Student: The target is alligator protein S100-A16-like: MSQVDTELEKGLLAILCTFHKYAQGKMGDLHQAAFQSLLRSELCHLLTDTEQQETVRMVFINYDADRNQNISFDEYVNLIAYILRKLCVKHGN
The starting antibody Fv, numbered sequentially along each chain, is: VH: QVQLLQSGAELVRPGASVTLSCKASGYTFTDNNMHWVKQTPVRGLDWIGAFLPQSGDTASNQKVKGRAILTADKSSSTAYMELRSLTSEDSAVYYCTRNEGKKGMGVWGTGTTVTVSS VL: DVLMTQTPLSLPVSLGGQASISCRSSQSLLEFNFFVRREWYLQKPGQSPKLLIYKVSNRASGVPDRFSGSGSGTDFTLKISRVETEDLGVYYCFQILGTQATFGGGTKLEIK

A model of the two together, with the target as the first chain:
Amino acid sequence: MSQVDTELEKGLLAILCTFHKYAQGKMGDLHQAAFQSLLRSELCHLLTDTEQQETVRMVFINYDADRNQNISFDEYVNLIAYILRKLCVKHGN
Amino acid sequence: QVQLLQSGAELVRPGASVTLSCKASGYTFTDNNMHWVKQTPVRGLDWIGAFLPQSGDTASNQKVKGRAILTADKSSSTAYMELRSLTSEDSAVYYCTRNEGKKGMGVWGTGTTVTVSS
Amino acid sequence: DVLMTQTPLSLPVSLGGQASISCRSSQSLLEFNFFVRREWYLQKPGQSPKLLIYKVSNRASGVPDRFSGSGSGTDFTLKISRVETEDLGVYYCFQILGTQATFGGGTKLEIK
């Protein structure tokens, strides 16, 4: 019997792998520039330019815009949950 | 040593505008966001807004949106808050405070008292 | 938008006693919030506010270990063991949610 992941498992692994693709260091922190690249490259069809700019504003207000700014995996998961809720509203109406 | 030097007390009339200043020293001004906080005896501390020095962008409390204008002069490391259309409810002590990444607002100015009276 | 309820408004305690201060965020914050910051501040009489606790439970530099923070979900709490006279003042919880920040209404700590 093959060990093929289900669609949901593939989706969860894609979310995890995407974070690690853009993260640096062993702890997996996501710096400001990498976060902006993630939004632009991986979420460009789900987030408009305005929505991407607003998401970046939320990060910058919370964490300052200097080199000590990091987005943790937990914070990234919160962003994914926010996007899923937005998608649910679109498709549920 | 990081310091925030705030401008002196202001006595203004209703309907006027006032500009408060906050001169930062001891760090690279553009590394940290600057917040502004209002204090009155009745309501305690109220967040007014934040200035993001890298982009020049701002966020403000909905209650003061359009009346509180946050700016800065990077060459002098000075943040500014302009309050327009003053009423007696704007009489307060106003603080600037430096955000320290995820650690919160760790450095506070000494405050500027604004008194709005006829 | 953000509603935050801080209790109690006034907290008389005996010297050496314990104090507990609570804050609760509105439920709508939990549904749409993806970046949350929670802190506690103390303003002593005649002074600027000072940061006590950041990230719910981390003490700021120079804050004694008799101060502790905890919380989950909608609620977070500041506890003070062995209250001293220099602990007098007004305590504020603080939260940033998205692009909006809110202080709690404050708790005045008083020695009985």
């Amino acid at each position: 019997m093959s060990q093929v992941d289900t669609e949901l498992e593939k989706g969860l692994l894609a979310i995890l792998c995407t974070f690690h693709k853009y993260a640096q260091g062993k702890m997996g922190d996501l710096h400001q520039a990498a976060f902006q690249s993630l939004l632009r490259s991986e979420l460009c069809h789900l987030l408009t330019d305005t929505e991407q700019q607003e998401t970046v504003r939320m990060v910058f207000i919370n964490y300052d815009a200097d080199r000590n700014q990091n987005i943790s995996f937990d914070e990234y998961v919160n962003l994914i949950a926010y996007i899923l809720r937005k998608l649910c509203v679109k498709h549920g109406n | 040593q990081v310091q925030l030097l705030q401008s002196g007390a202001e006595l203004v009339r209703p309907g006027a505008s006032v500009t408060l200043s906050c001169k930062a020293s001891g760090y690279t001004f553009t590394d940290n966001n600057m917040h502004w906080v209002k204090q009155t005896p009745v309501r305690g501390l109220d967040w007014i807004g934040a200035f993001l020095p890298q982009s020049g962008d701002t966020a403000s409390n909905q209650k003061v949106k359009g009346r509180a204008i946050l700016t800065a002069d990077k060459s002098s490391s000075t943040a500014y808050m302009e309050l327009r259309s003053l009423t007696s409810e704007d009489s307060a002590v106003y603080y600037c405070t430096r955000n320290e990444g995820k650690k919160g607002m760790g450095v506070w100015g000494t405050g500027t008292t604004v008194t709005v009276s006829s | 938008d953000v509603l935050m309820t801080q209790t109690p408004l006034s907290l008389p305690v005996s010297l050496g006693g314990q104090a507990s201060i609570s804050c609760r965020s509105s439920q709508s914050l939990l549904e749409f919030n993806f970046f949350v910051r929670r802190e506690w501040y103390l303003q002593k009489p005649g002074q600027s506010p000072k940061l006590l606790i950041y990230k719910v439970s981390n003490r700021a530099s120079g804050v004694p270990d008799r101060f502790s923070g905890s919380g989950s979900g909608t609620d977070f709490t500041l506890k003070i063991s062995r209250v001293e006279t220099e602990d007098l003042g007004v305590y504020y919880c603080f939260q940033i949610l998205g692009t909006q920040a809110t202080f709690g209404g404050g708790t005045k700590l008083e020695i009985k």

Tutor: All structures and outcomes here are computed, and no binding has been measured.

Student: What does heavy-chain N32P/G101F with light-chain I96V do?

Tutor: Heavy-chain Asn32 and the Gly101 backbone hydrogen-bond to target Asp64, while light-chain Ile96 touches target Asn62. The mutant ranks lower and cannot be placed reliably. Proline cannot donate asparagine's hydrogen bond, and phenylalanine may crowd the site, but the three effects are inseparable.

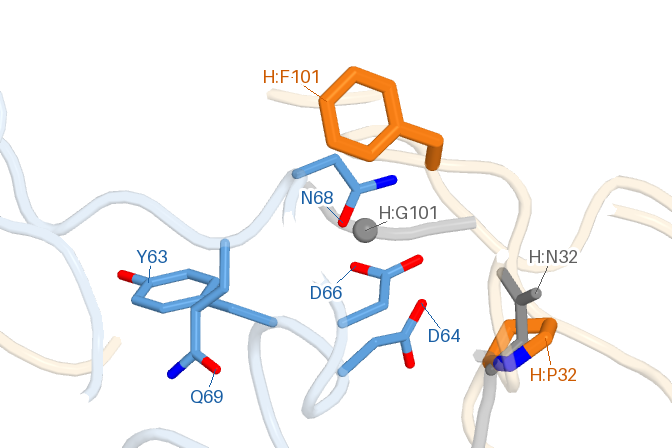
Heavy-chain G101F/N32P, overlaid on the earlier pose near target Tyr63 and Asp64, with old side chains gray, new ones orange and target residues blue. These views use one predicted model apiece and draw its polar contacts as dashes; a bond that most other predictions lack is treated as absent in the text.

Student: And light-chain R37W?

Tutor: Arg37 hydrogen-bonds to the backbone of target Asn62. Predicted affinity decreases, and the binding position becomes uncertain. Tryptophan's rigid ring probably cannot reach that backbone as flexible arginine does.

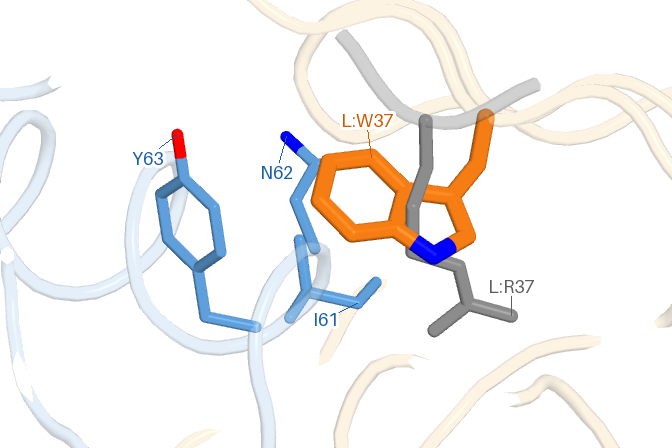
Light-chain R37W beside target Ile61, Asn62 and Tyr63.

Student: How about heavy-chain N33G/D57N with light-chain I96L?

Tutor: Heavy-chain Asn33 hydrogen-bonds to target Asp64 and the Phe60 backbone, heavy-chain Asp57 forms a salt bridge with target Arg57, and light-chain Ile96 meets target Asn62. The combination is predicted to be harmful, with no dependable pose. Losing Asn33's side chain or Asp57's charge could each contribute.

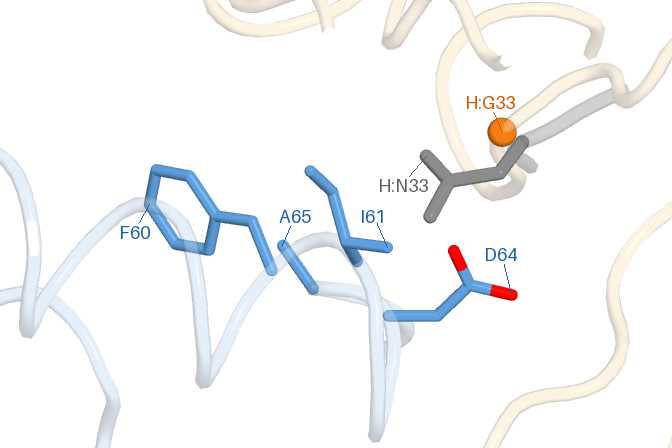
Heavy-chain N33G near target Phe60 and Asp64.

Student: What about heavy-chain L52I/D57T with light-chain R37I?

Tutor: Heavy-chain Leu52 rests against target Phe60 and Ile61, while heavy-chain Asp57 and light-chain Arg37 make the polar links just described. This mutant ranks far lower and has no trustworthy placement. Removing both links while reshaping a hydrophobic contact may be too much.

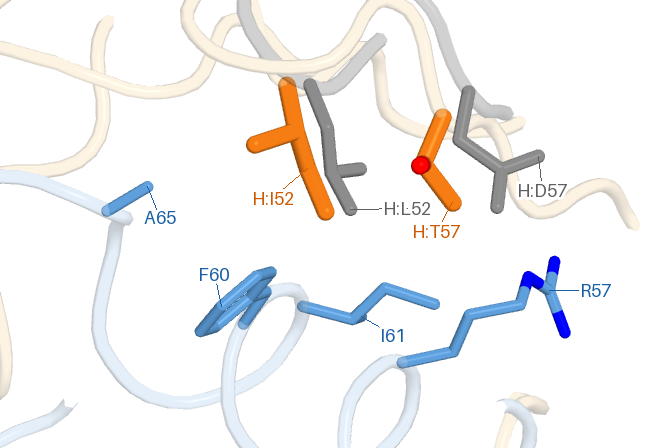
Heavy-chain L52I/D57T, overlaid on the earlier pose near target Arg57, Phe60 and Ile61.

Student: What happens with heavy-chain K103G?

Tutor: Lys103, in CDR-H3, makes no lasting target contact in this pose. The substitution is predicted to be harmless. Glycine makes none either, so presumably little is lost. The starting sequence remains the working design.

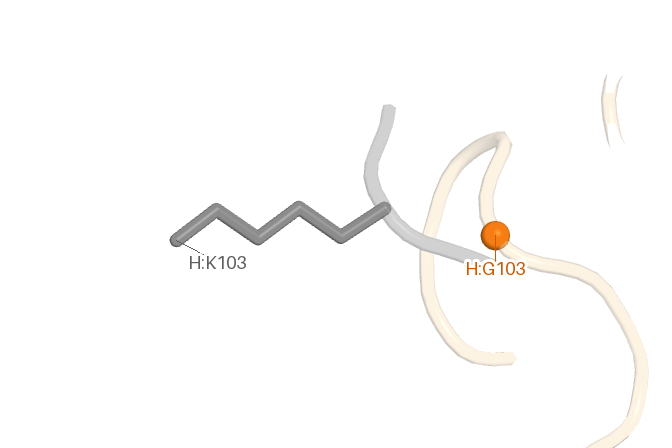
Heavy-chain K103G, with no target residue close enough to draw.

Student: And heavy-chain D57N alone?

Tutor: Asp57 pairs with target Arg57. Predicted affinity is lower, and no clear pose emerges. Asparagine has nearly the same shape but no charge, which suggests that the salt bridge helps hold this design in place.

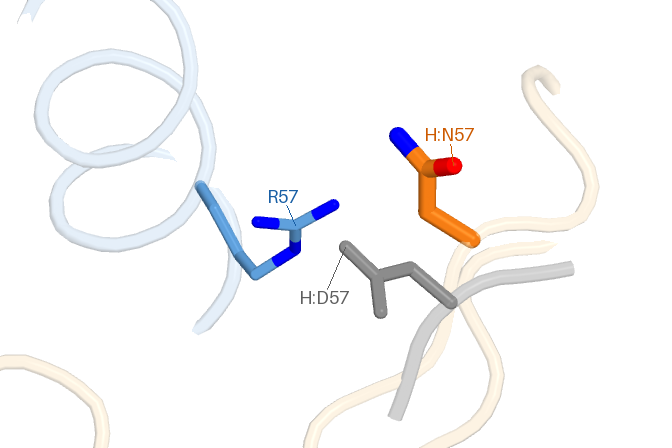
Heavy-chain D57N beside target Arg57.

Student: What does light-chain V36T do?

Tutor: Val36, in CDR-L1, has no consistent contact with the target. The mutant ranks higher and becomes the working design. Thr36 has none either, but the pose shifts. Heavy-chain Asp31 gains target Ala65 and heavy-chain Gln54 gains target Tyr63, while heavy-chain Asn32 and the Asn33 backbone lose hydrogen bonds to target Asp64. The effect is presumably indirect, perhaps through loop shape.

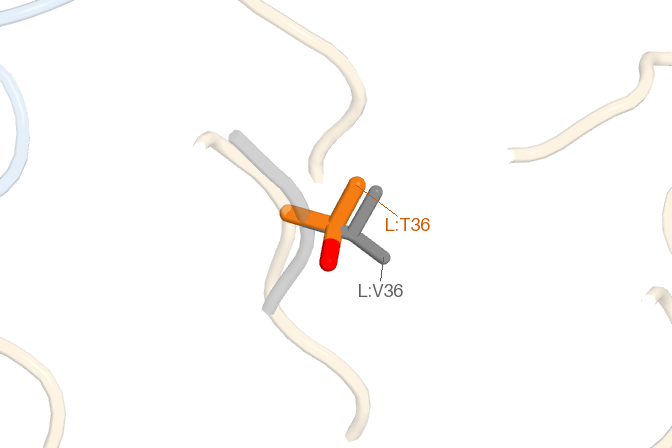
Light-chain V36T, with the earlier binder overlaid on the mutant's pose and no target residue nearby.

Student: How about heavy-chain D57L/N99D with light-chain T99D?

Tutor: Heavy-chain Asp57 still pairs with target Arg57, and heavy-chain Asn99 grazes target Ile61 and Asn62. Light-chain Thr99 hydrogen-bonds to target Glu54 and touches Arg57 and Met58. Predicted affinity increases, so all three substitutions join the working design.

Heavy-chain Leu57 lies against target Gln53, Val56 and Arg57, light-chain Asp99 takes over the salt bridge, and heavy-chain Asp99 stays marginal. The heavy-chain Asp31 backbone trades target Ala65 for Gln69. Unlike D57N, this set keeps an acid beside the arginine and adds hydrophobic contact, a plausible explanation, though no substitution earns individual credit.

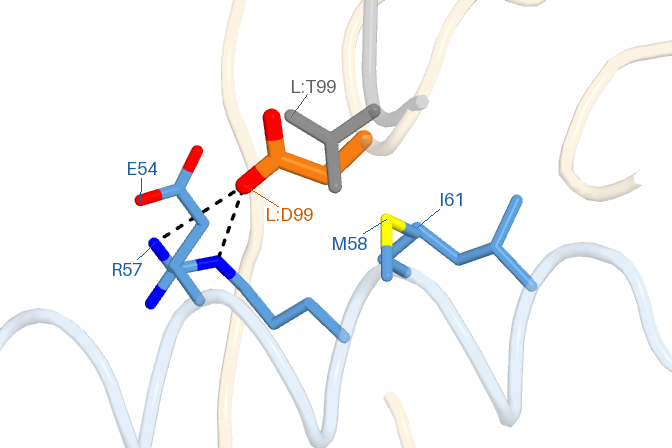
Light-chain T99D among target Glu54, Arg57, Met58 and Ile61.

Student: And heavy-chain M105F?

Tutor: Met105 has no steady partner on the target. Predicted affinity is essentially unchanged. Phenylalanine finds no partner either, and the substitution is not kept.

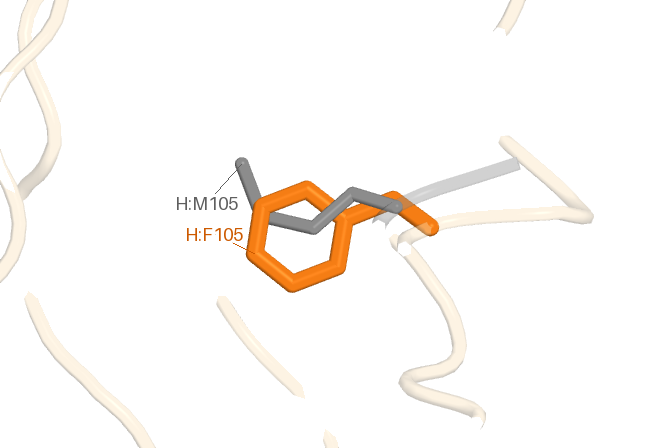
Heavy-chain M105F, with no target residue within drawing range.

Student: What about light-chain I96L alone?

Tutor: Ile96 now sits against target Ile61. The swap is predicted to be harmful. Leucine keeps that contact, but the heavy-chain Lys102 backbone switches its hydrogen bond from target Tyr63 to Asn62, and heavy-chain Asp31 loses its bond to target Gln69. The different branching may nudge neighbouring loops out of register.

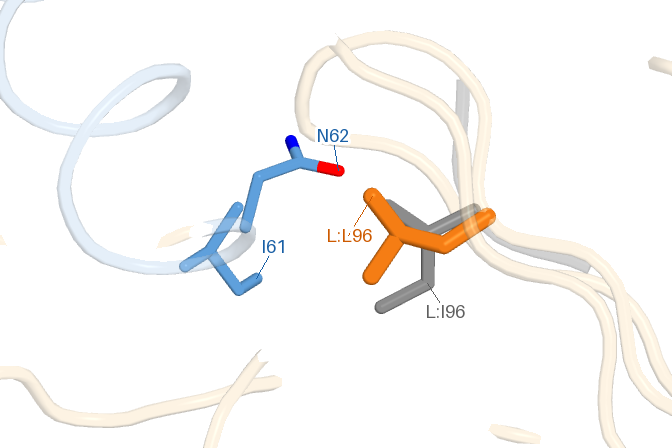
Light-chain I96L beside target Ile61 and Asn62.

Student: What happens with heavy-chain Y27N?

Tutor: Tyr27, in CDR-H1, does not steadily engage the target. The mutant ranks about level with the working design, which stays. Asparagine also remains unengaged, so the ring seems dispensable for the modelled interface.

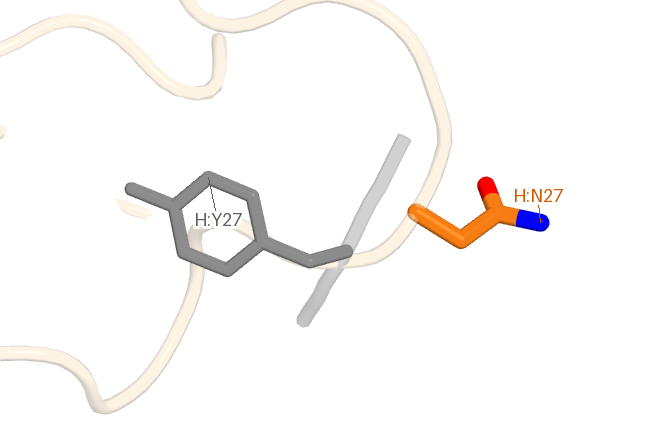
Heavy-chain Y27N, with the earlier binder overlaid on the mutant's pose and no target residue nearby.

Student: How about heavy-chain G101L with light-chain L30T/G98L?

Tutor: Heavy-chain Gly101 brushes target Ile61 and Tyr63, light-chain Leu30 skims target Arg85, and the light-chain Gly98 backbone hydrogen-bonds to target Asn62. Predicted affinity decreases sharply, and the placement becomes unreliable. Glycines allow close approach and unusual backbone angles, so either new leucine could be at fault.

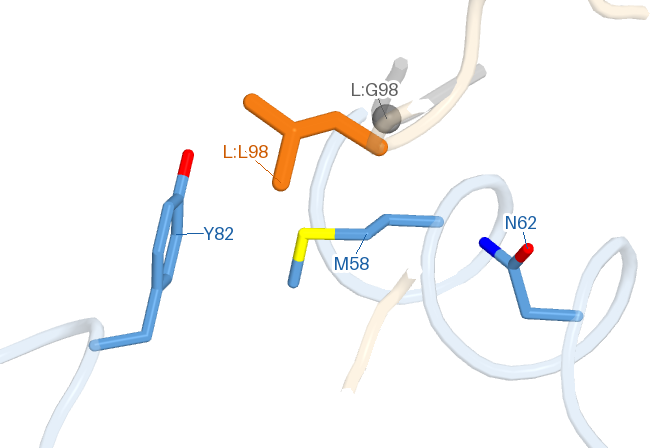
Light-chain G98L near target Met58, Asn62 and Tyr82.

Student: And heavy-chain N32H/G101N with light-chain N33Y?

Tutor: All three make only glancing contacts: heavy-chain Asn32 with target Tyr63 and Gln69, heavy-chain Gly101 with target Ile61 and Tyr63, and light-chain Asn33 with target Ala81 and Arg85. The mutant ranks far lower. The replacements also touch only lightly, but the backbone bonds from heavy-chain Asp31 to target Gln69 and heavy-chain Lys102 to target Tyr63 disappear. Replacing Gly101 may distort CDR-H3.

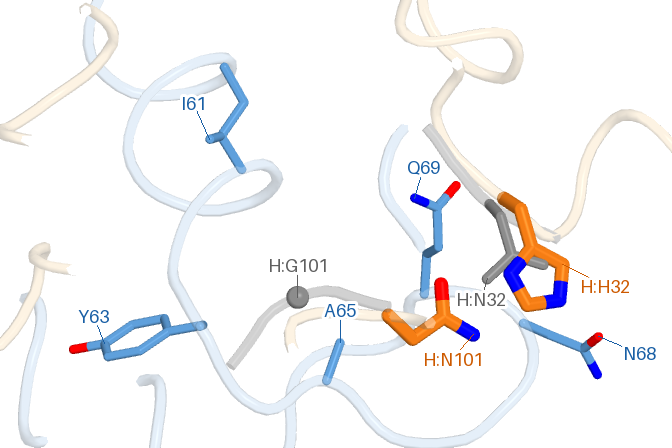
Heavy-chain G101N/N32H near target Tyr63, Ala65 and Gln69.

Student: What does light-chain F32Y/F35Y/A101G do?

Tutor: Phe32 grazes target Met58 and Tyr82, and Ala101 has no steady contact. Phe35 nestles among target Met58, Val59, Asn62, Asn78, Leu79 and Tyr82, its backbone bonded to Asn62. Predicted affinity is higher, making this the working design.

Tyr35 keeps its contacts with target Met58, Val59, Asn62 and Tyr82, and now hydrogen-bonds to the Leu79 backbone instead. Tyr32 and Gly101 make no steady contact. A ring with a polar tip may suit this largely hydrophobic patch, although F35Y is not isolated.

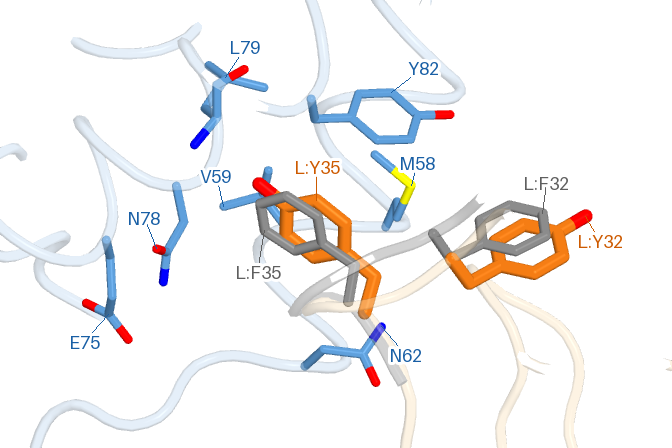
Light-chain F35Y/F32Y near target Met58, Val59, Leu79 and Tyr82.

Student: What about heavy-chain Q54E?

Tutor: Gln54 now leans on target Gln32. The substitution is predicted to be harmless, and is not adopted. Glutamate also reaches target His31 and Gln69, and heavy-chain Leu52 gains target Val56, so extra contacts need not improve the prediction.

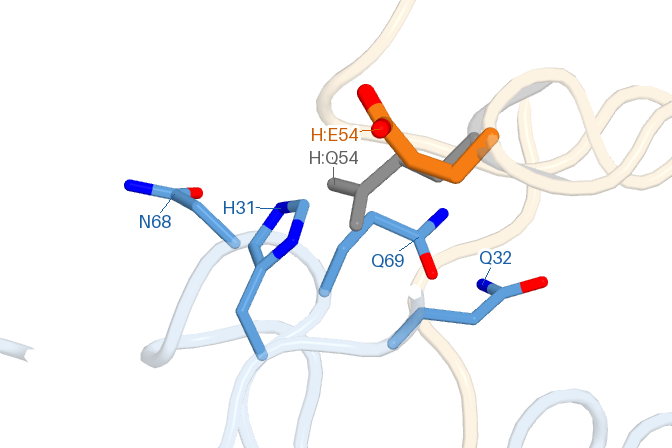
Heavy-chain Q54E beside target His31, Gln32 and Gln69.

Student: How about heavy-chain T30L/Q54T/G101I?

Tutor: Thr30 skims target Gln69, Gln54 touches target Gln32, and Gly101 brushes target Ile61 and Tyr63. Predicted affinity is far lower. Leu30 stays marginal, Thr54 meets target Gln32 and Gln69, and Ile101 presses against target Asn62, Tyr63 and Asp64. Heavy-chain Asp31 and Asn33 lose their hydrogen bonds to target Gln69. Bulk at position 101 may displace the loops, though it again has company.

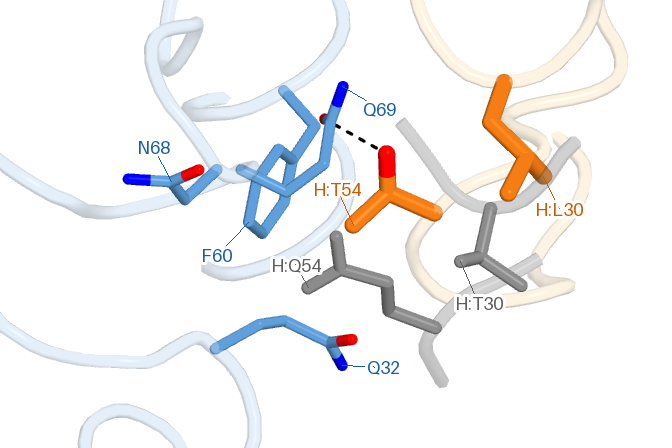
Heavy-chain Q54T/T30L near target Gln32, Phe60 and Gln69.

Student: And heavy-chain N32H alone?

Tutor: Asn32 lightly touches target Tyr63 and Gln69. The mutant ranks about the same, and is not kept. Histidine makes similar light contacts, and heavy-chain Asp31 loses its bond to target Gln69 at no evident cost. This points toward G101N or light-chain N33Y in the earlier triple mutant, although the background differs.

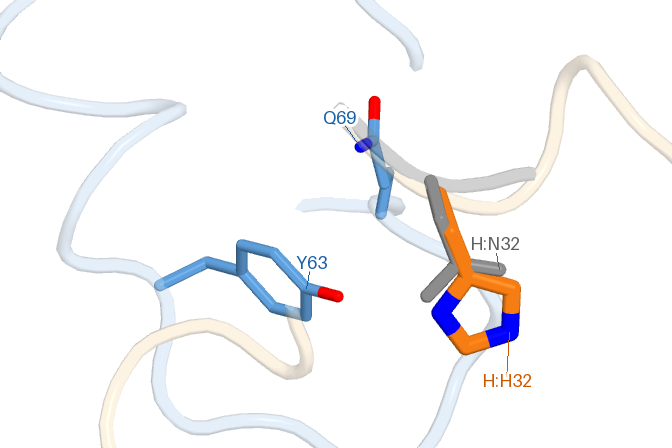
Heavy-chain N32H beside target Tyr63 and Gln69.

Student: Which design is best overall?

Tutor: The one carrying heavy-chain D57L/N99D and light-chain F32Y/F35Y/V36T/T99D/A101G. It ranks far higher than the start, with moderate confidence in its predicted interface.

Its sequence is: VH: QVQLLQSGAELVRPGASVTLSCKASGYTFTDNNMHWVKQTPVRGLDWIGAFLPQSGLTASNQKVKGRAILTADKSSSTAYMELRSLTSEDSAVYYCTRDEGKKGMGVWGTGTTVTVSS VL: DVLMTQTPLSLPVSLGGQASISCRSSQSLLEYNFYTRREWYLQKPGQSPKLLIYKVSNRASGVPDRFSGSGSGTDFTLKISRVETEDLGVYYCFQILGDQGTFGGGTKLEIK

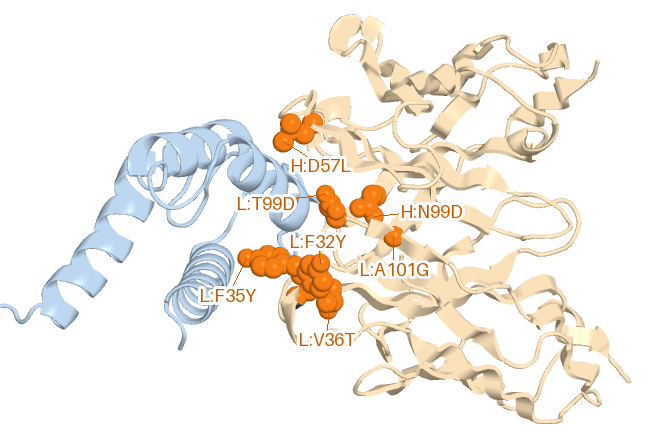
The final complex, with the target pale blue, the binder pale orange and side chains that differ from the start as orange spheres.

Student: So what does this target want from a binder?

Tutor: The predictions favor an acid beside target Arg57, here light-chain Asp99, with hydrophobic heavy-chain Leu52 and Leu57 covering the neighbouring helix surface. They favor an aromatic ring, light-chain Tyr35, among target Met58, Val59 and Tyr82, and isoleucine over leucine at light-chain 96 against target Ile61. Light-chain Thr36 helps without steady contact.

The target stretch from Phe60 to Tyr63 takes hydrogen bonds from heavy-chain Asn33 and light-chain Arg37, and from the backbones of heavy-chain Lys102 and light-chain Gly98. In the final pose, target Asp64 and Asp66 pair with light-chain Lys55 and heavy-chain Lys103.

Avoid leaving target Arg57 without an acidic partner or putting tryptophan at light-chain 37. Keep glycine at heavy-chain 101 and light-chain 98 as well: every mutant replacing either ranks lower, although always alongside other substitutions.